Researcher: The target is the tRNA-modifying enzyme MiaA from Ligilactobacillus salivarius: ISSVTLKGIIAMEKNGKERLWEELAKLDIVAARKIPINNSRRVIRALEVIEQTGRLFSEQHDESNEEFEPLLIGLNTQRSTLYERINKRVDIMIQTGLIEEAKYLYDLGGATLPAGKGIGYKEFYPYFDGEISKDEAIELVKRNSRRYAKRQLTWFRNKMNVVWFDLVNNPEDIKKIYKLIDDWI

The starting design is a 65-residue minibinder: MSFLDKKISDLLKEKNGISVLYPDNDDEEDKKYRKEIFDYLKEAIGGEVEKFSISNDVEVEHFKR

This is the structural model for those sequences.
């Protein structure tokens, strides 16, 4: 660890991000103006490069001309855990008035309304009609929600470059996320 | 795909941004990890932050450089 990196960490802890940015501005005002004060990692990196090379950071990096590819981080877990969470969310929504909302939409026109066609509302219409029980409608909401989540995940995996992490089952992987972010910066 | 979903897809493809996609739930452990990551990103990037929903179950937090 360089002496500038250690000094930068200590200065941030004692003097705040503004003081750290000011130290960079004394050495390399062009770099300081391009780096947000709140972005202490970039400020420290610039200071480190100046110390290591003996040259201005702004002359070694032209950040005004750099473009960074989008980085997409997905937080997900095993399907069984995801489905348990979806089921619990439905139970909470019911406790907080979901069925009453569905009844309101049903009375206004139900499936003839765009808002009335959604998962969580439409499943209750047969219940209001007397065709199924409340519990059957609730299970349909849960099933449709799980199926929708599966389709969303499949879409993201197939159409977007998402790097997926399961922190519930692998909490130590948060360090990999930090490294991925640090490498992107 | 709705109009909002198209706008979100375009935002996620924009350069100079980091997006975190996560399920919206009340699990305290998930909230803890999300907070740690979001705090890390705010400190590291120090730019604009935007939050939007893809669906009832999936959120996006977008950090622009």
């Amino acid at each position: 660890i360089s002496s500038v990196t250690l000094k930068g960490i200590i200065a941030m802890e004692k003097n705040g991000k503004e003081r750290l940015w000011e130290e960079l501005a004394k050495l390399d005002i062009v770099a300081a103006r391009k780096i947000p004060i709140n972005n202490s990692r970039r400020v420290i990196r610039a200071l480190e490069v100046i110390e290591q090379t003996g040259r201005l950071f702004s002359e070694q990096h032209d950040e005004s001309n750099e473009e960074f590819e989008p980085l997409l981080i997905g937080l997900n877990t095993q399907r069984s855990t995801l489905y348990e969470r979806i089921n619990k969310r439905v139970d909470i929504m019911i406790q907080t008035g979901l069925i009453e909302e569905a009844k309101y939409l049903y009375d206004l026109g139900g499936a003839t309304l765009p808002a009335g066609k959604g998962i969580g509302y439409k499943e209750f219409y047969p219940y209001f009609d007397g065709e199924i029980s409340k519990d059957e409608a609730i299970e349909l909401v849960k099933r449709n929600s799980r199926r929708y989540a599966k389709r969303q995940l499949t879409w993201f995996r197939n159409k977007m470059n998402v790097v997926w992490f399961d922190l519930v089952n692998n909490p130590e992987d948060i360090k990999k996320i930090y490294k991925l972010i640090d490498d992107w910066i | 795909m709705s109009f909002l979903d198209k706008k979100i897809s375009d935002l996620l493809k924009e350069k100079n941004g980091i997006s975190v996609l996560y399920p919206d739930n009340d699990d305290e452990e998930d909230k803890k990890y999300r907070k740690e990551i979001f705090d890390y990103l705010k400190e590291a990037i120090g730019g604009e932050v935007e939050k939007f929903s893809i669906s009832n179950d999936v959120e996006v937090e977008h950090f622009k450089r």

Where do they meet?

Modeller: All structures and effects on binding here are computed predictions, with no laboratory measurement behind them. The binder's first strand pairs with the target's strand from Leu71 to Leu75. Its first helix lies by target Trp155 and Met160, its second covers target Ile174, Ile177 and Ile181, and its acidic residues meet target Arg85 and Arg89.

Researcher: Taking that design as the parent sequence, what does p.Ile18Met + p.Arg65Leu do?

Modeller: Ile18 rests against target Leu71, Ile181 and Trp184; Arg65 against target Phe68 and Trp184, near the like-charged target Arg42. The mutant ranks worse. Met18 adds target Ile73, but Leu65 loses Trp184, which may outweigh removing the charge repulsion.

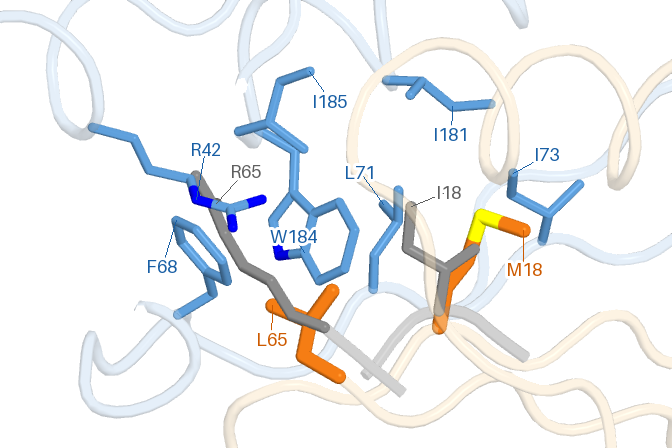
The site of p.Ile18Met + p.Arg65Leu, with old side chains gray, new ones orange, and target residues, including Phe68, Leu71 and Trp184, blue. Dashes in these pictures mark polar contacts in a single prediction; some don't hold up in repeat predictions, and the text doesn't count them.

Researcher: And p.Tyr40Thr + p.Glu43Phe + p.Arg65Trp?

Modeller: Besides Arg65, this replaces Tyr40, which covers target Tyr178 and Ile181 and hydrogen-bonds to target Asp182, and Glu43, which touches target Lys17. Computed binding goes down sharply. No reliable placement emerges; threonine may be too short to do tyrosine's job.

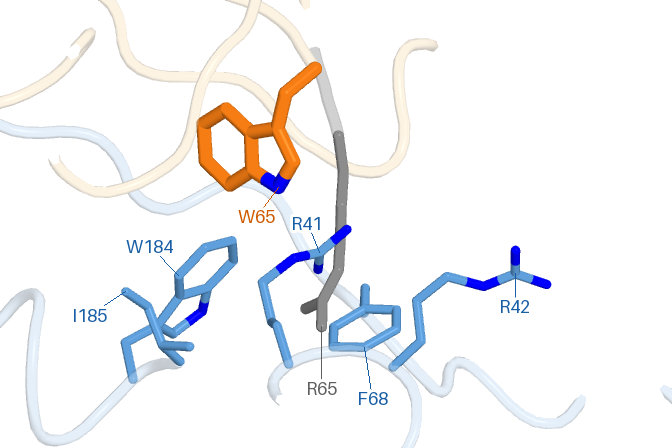
Mutation p.Arg65Trp with target Arg42, Phe68 and Trp184.

Researcher: What about p.Glu14Leu + p.Leu21Ile + p.Ile37Phe?

Modeller: Glu14 grazes target Pro70, Leu21 contacts target Leu72 and Phe156, and Ile37 sits on target Leu75, Ile174 and Ile177. The predicted effect is strongly negative. Ile21 trades target Leu72 for Val162, Phe37 adds target Ile73 and Ile181, and the binder shifts, perhaps to accommodate the ring.

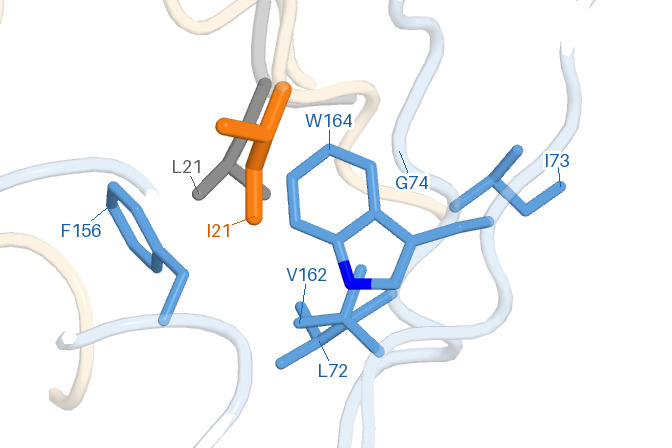
Mutation p.Leu21Ile with target Leu72, Phe156 and Val162.

Researcher: How does p.Ser9Asp + p.Glu14Ser + p.Leu21Glu fare?

Modeller: Ser9 brushes target Trp155 and Met160, Glu14 is peripheral, and Leu21 occupies the nonpolar patch at target Phe156. This is expected to be a much weaker binder. Its position is uncertain, plausibly because burying carboxylates against oily surfaces is costly.

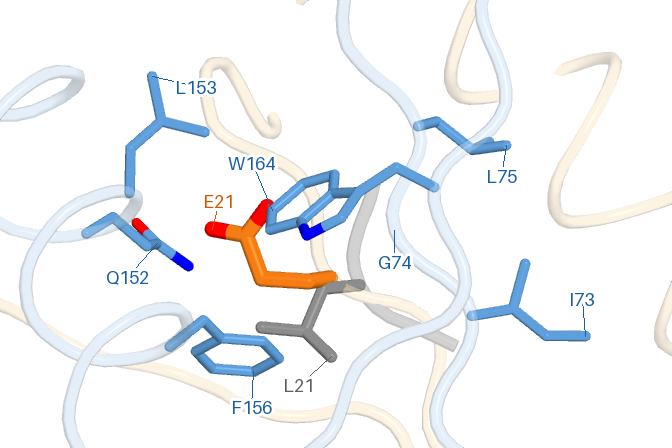
Mutation p.Leu21Glu with target Leu75, Leu153 and Phe156.

Researcher: Take p.Leu12Asp + p.Tyr40Val + p.Arg65Glu.

Modeller: Leu12 leans on target Leu72 and Met160, while Tyr40 and Arg65 touch target Tyr178 and Trp184 respectively. It ranks far worse, without a dependable bound arrangement. Charge at 12 or the missing ring at 40 could be responsible.

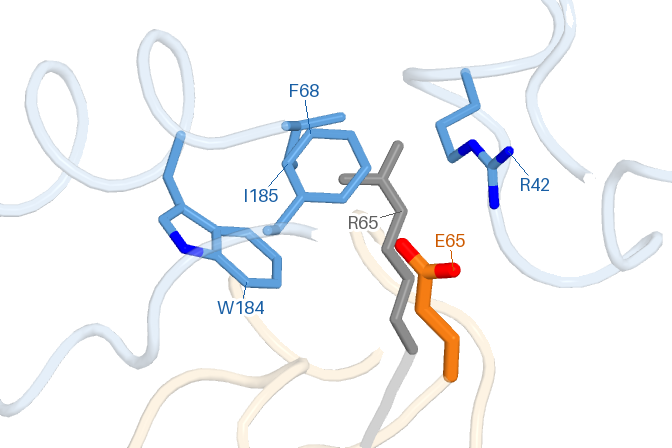
Mutation p.Arg65Glu, overlaid on the parent's pose, with target Arg42, Phe68 and Trp184.

Researcher: And p.Glu43Ser + p.Arg65Trp?

Modeller: Glu43 meets target Lys17, and Arg65 meets target Phe68 and Trp184. Computed binding goes down steeply. Ser43 has no lasting contact, and Trp65 exchanges target Phe68 for Pro36. Either loss might matter, even with Tyr40 intact.

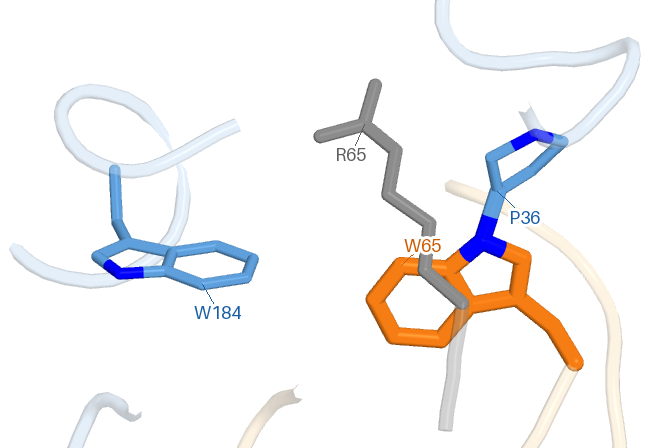
Mutation p.Arg65Trp, with the parent overlaid on the new pose, beside target Pro36 and Trp184.

Researcher: What happens with p.Leu12Val + p.Ile18Val?

Modeller: Leu12 spans target Leu72 and Met160; Ile18 spans target Leu71, Ile181 and Trp184. The ranking is essentially unchanged, so the parent sequence stays. The valines give up Leu72 and Ile181, but binder Ile8 gains target Trp155, Phe156 and Met160, possibly compensating.

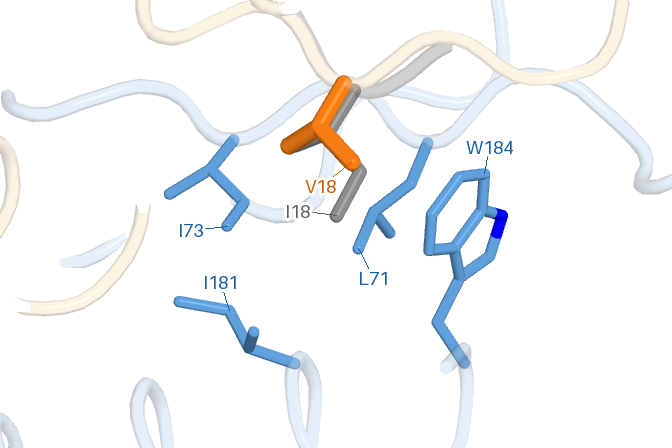
Mutation p.Ile18Val with target Leu71, Ile181 and Trp184.

Researcher: How about p.Lys15Pro + p.Val20Ala?

Modeller: Lys15 forms salt bridges with target Glu67 and Glu69, and Val20 contacts target Leu75. The predicted effect is heavily negative. The binder finds no convincing position. Proline removes the charge and constrains the loop, while alanine favors strands less than valine, so either could undermine the pairing.

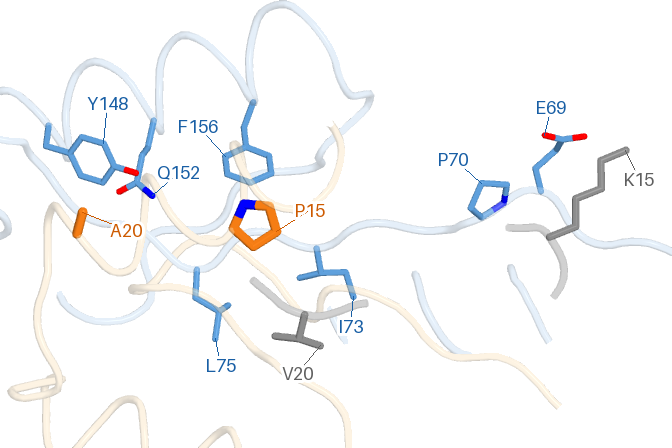
Mutations p.Lys15Pro + p.Val20Ala, overlaid on the parent's pose, with target Glu69 and Leu75.

Researcher: And p.Asp5Glu + p.Asn16Asp + p.Leu21Ile?

Modeller: Asp5 has no stable partner, Asn16 hydrogen-bonds to target Phe68's backbone, and Leu21 touches target Leu72 and Phe156. This mutant ranks better and becomes the parent sequence. The longer Glu5 hydrogen-bonds to target Gln152, Asp16 rests on Phe68, and Ile21 adds target Val162. Reach and closer packing may both help. Ile21 alone therefore seems unlikely to explain the earlier drop alongside Leu14 and Phe37.

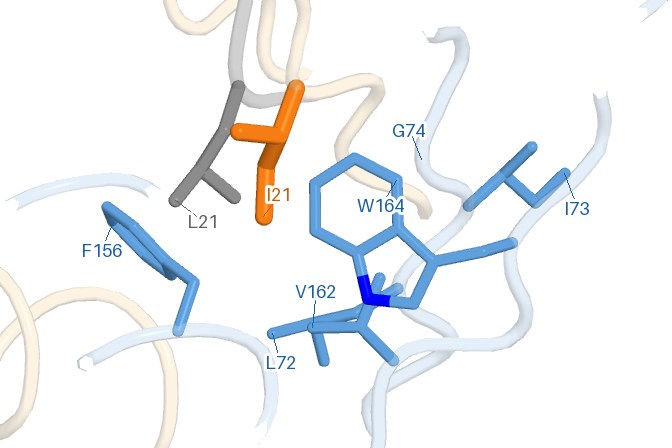
Mutation p.Leu21Ile with target Leu72, Phe156 and Val162.

Researcher: What does p.Glu5Arg + p.Asp16Glu + p.Val58Ile do?

Modeller: Glu5 bonds to target Gln152, Asp16 touches target Phe68, and Val58 touches target Leu153. Computed binding goes up, making this the parent sequence. Arg5 lies against target Trp155, Glu16 keeps Phe68, and Ile58 adds Gln152. Arginine suits aromatic faces and isoleucine fills more space, though their contributions cannot be separated.

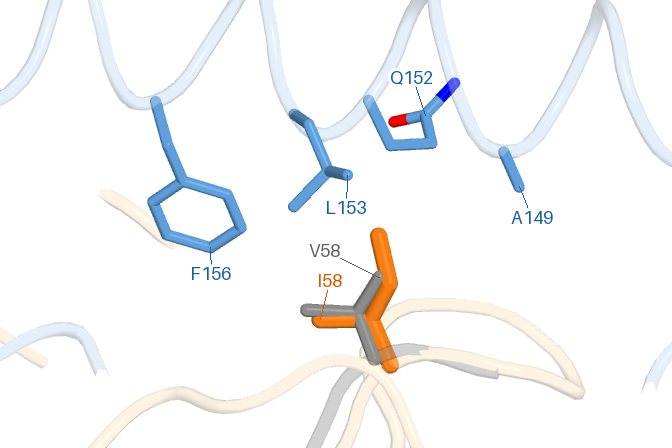
Mutation p.Val58Ile with target Ala149, Gln152 and Leu153.

Researcher: Consider p.Ile8Val + p.Asp24Gly + p.Glu29Gln.

Modeller: Ile8 contacts target Trp155, Asp24 forms a salt bridge with target Arg85, and Glu29 skims target Val168. A weaker binder is expected. Val8 moves to target Phe156, Gln29 has no persistent contact, and Gly24 holds Arg85 only through its backbone. Binder Asp30 takes over the salt bridge, so added loop flexibility may matter more than lost charge.

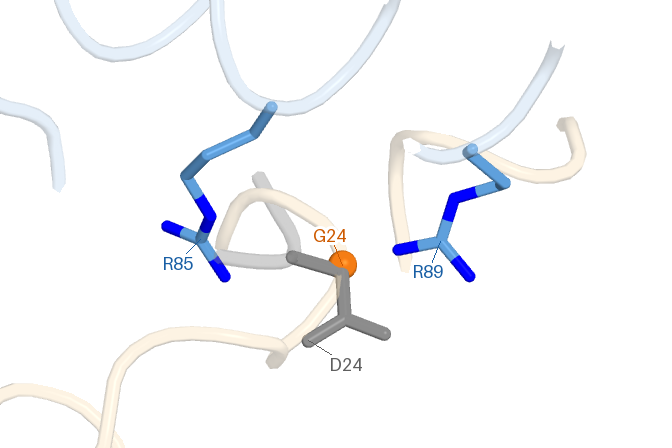
Mutation p.Asp24Gly with target Arg85 and Arg89.

Researcher: And p.Leu12Met + p.Gly17Ser?

Modeller: Leu12 now touches target Met160, and Gly17 pairs with target Leu71's backbone. The predicted effect is positive, and this becomes the parent sequence. Met12 reaches target Leu72 and Phe156, while Ser17 keeps the pairing. Flexible methionine may fit this patch better, and serine may steady the strand.

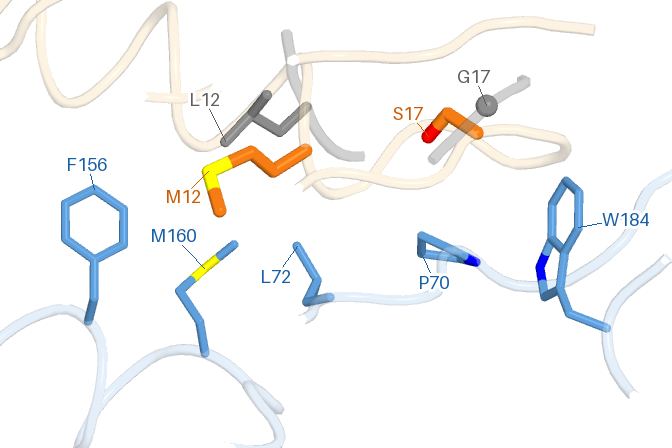
Mutations p.Leu12Met + p.Gly17Ser with target Leu72, Phe156 and Met160.

Researcher: What about p.Glu14Gly + p.Val20Leu + p.Ile58Leu?

Modeller: Glu14 grazes target Pro70, Val20 meets target Leu75, and Ile58 covers target Ala149, Gln152 and Leu153. The mutant ranks much worse. Gly14 stays peripheral and Leu20 adds target Ile73, but Leu58 retains only Leu153. Both strands lose a beta-branched residue, which may spoil their fit.

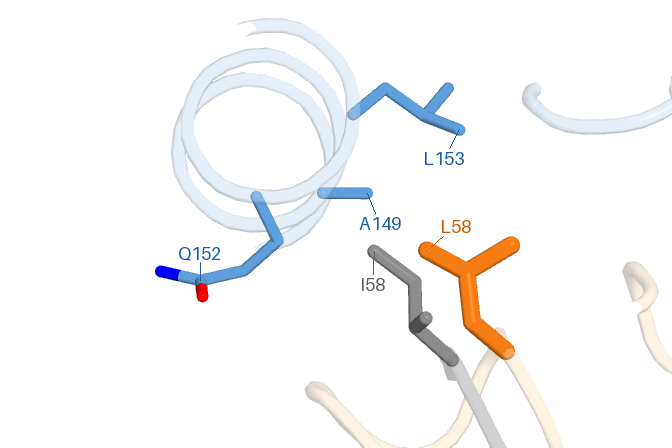
Mutation p.Ile58Leu with target Ala149, Gln152 and Leu153.

Researcher: How does p.Asn25Thr + p.Arg65Phe compare?

Modeller: Asn25 touches target Thr81; Arg65 still touches target Phe68 and Trp184. Computed binding goes down. Thr25 moves to target Arg85, Phe65 swaps target Phe68 for Asn39, and binder Pro23 loses target Asn76 and Leu153. Disturbance at either site could explain it.

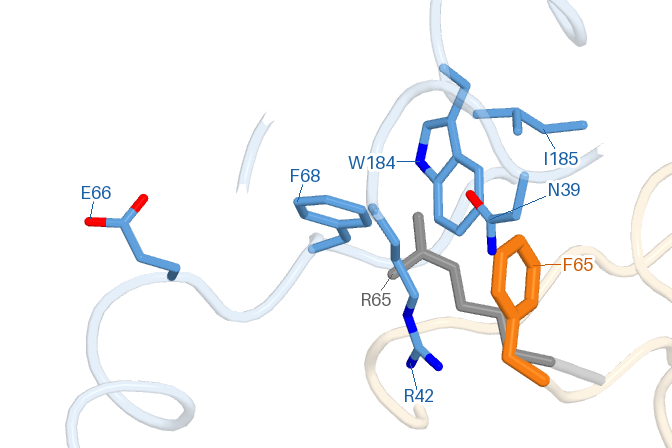
Mutation p.Arg65Phe with target Asn39, Phe68 and Trp184.

Researcher: And p.Lys13Arg + p.Glu14Lys + p.Tyr33Arg?

Modeller: Lys13 contacts target Met160, Glu14 brushes target Pro70, and Tyr33 lies across target Leu167 and Pro171. This is expected to be a weaker binder. Arg13 and Lys14 keep those contacts, but Arg33 loses Pro171, suggesting that a ring suits this nonpolar surface better.

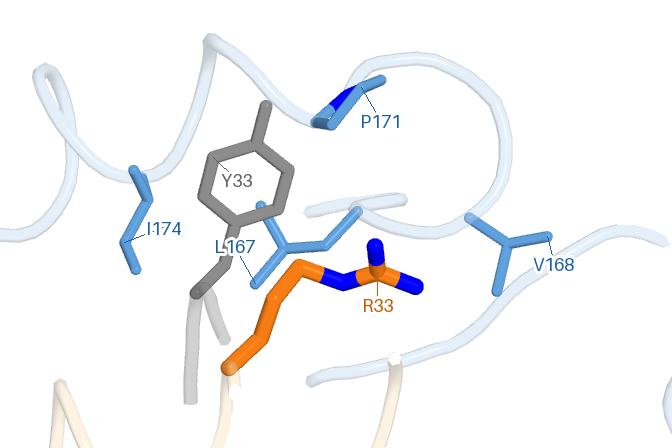
Mutation p.Tyr33Arg with target Leu167, Val168 and Pro171.

Researcher: Which design comes out best overall?

Modeller: The one carrying p.Asp5Arg + p.Leu12Met + p.Asn16Glu + p.Gly17Ser + p.Leu21Ile + p.Val58Ile ranks far better than the start, with a confidently predicted interface: MSFLRKKISDLMKEKESISVIYPDNDDEEDKKYRKEIFDYLKEAIGGEVEKFSISNDIEVEHFKR

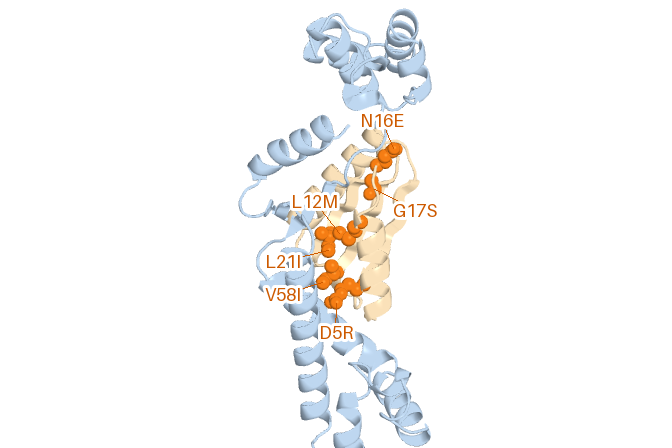
The final complex, with the target pale blue, the binder pale orange, and side chains differing from the start as orange spheres.

Researcher: What does this target want from a binder?

Modeller: The predictions favor a strand at binder positions 17 to 21 paired with target Leu71, Ile73 and Leu75, with beta-branched side chains at 18, 20 and 21. Around target Gln152 to Phe156, they favor Arg5, Met12 and Ile58. The binder's second helix contributes Tyr33, Ile37 and Tyr40, and its Asp24, Asp26 and Asp57 complement target Arg85, Lys88 and Arg89.

They disfavor acids at binder positions 12 and 21, shrinking Tyr40, enlarging Ile37, and replacing Val20 or Arg65. Since mutations always come in combinations, each single-position preference remains an inference.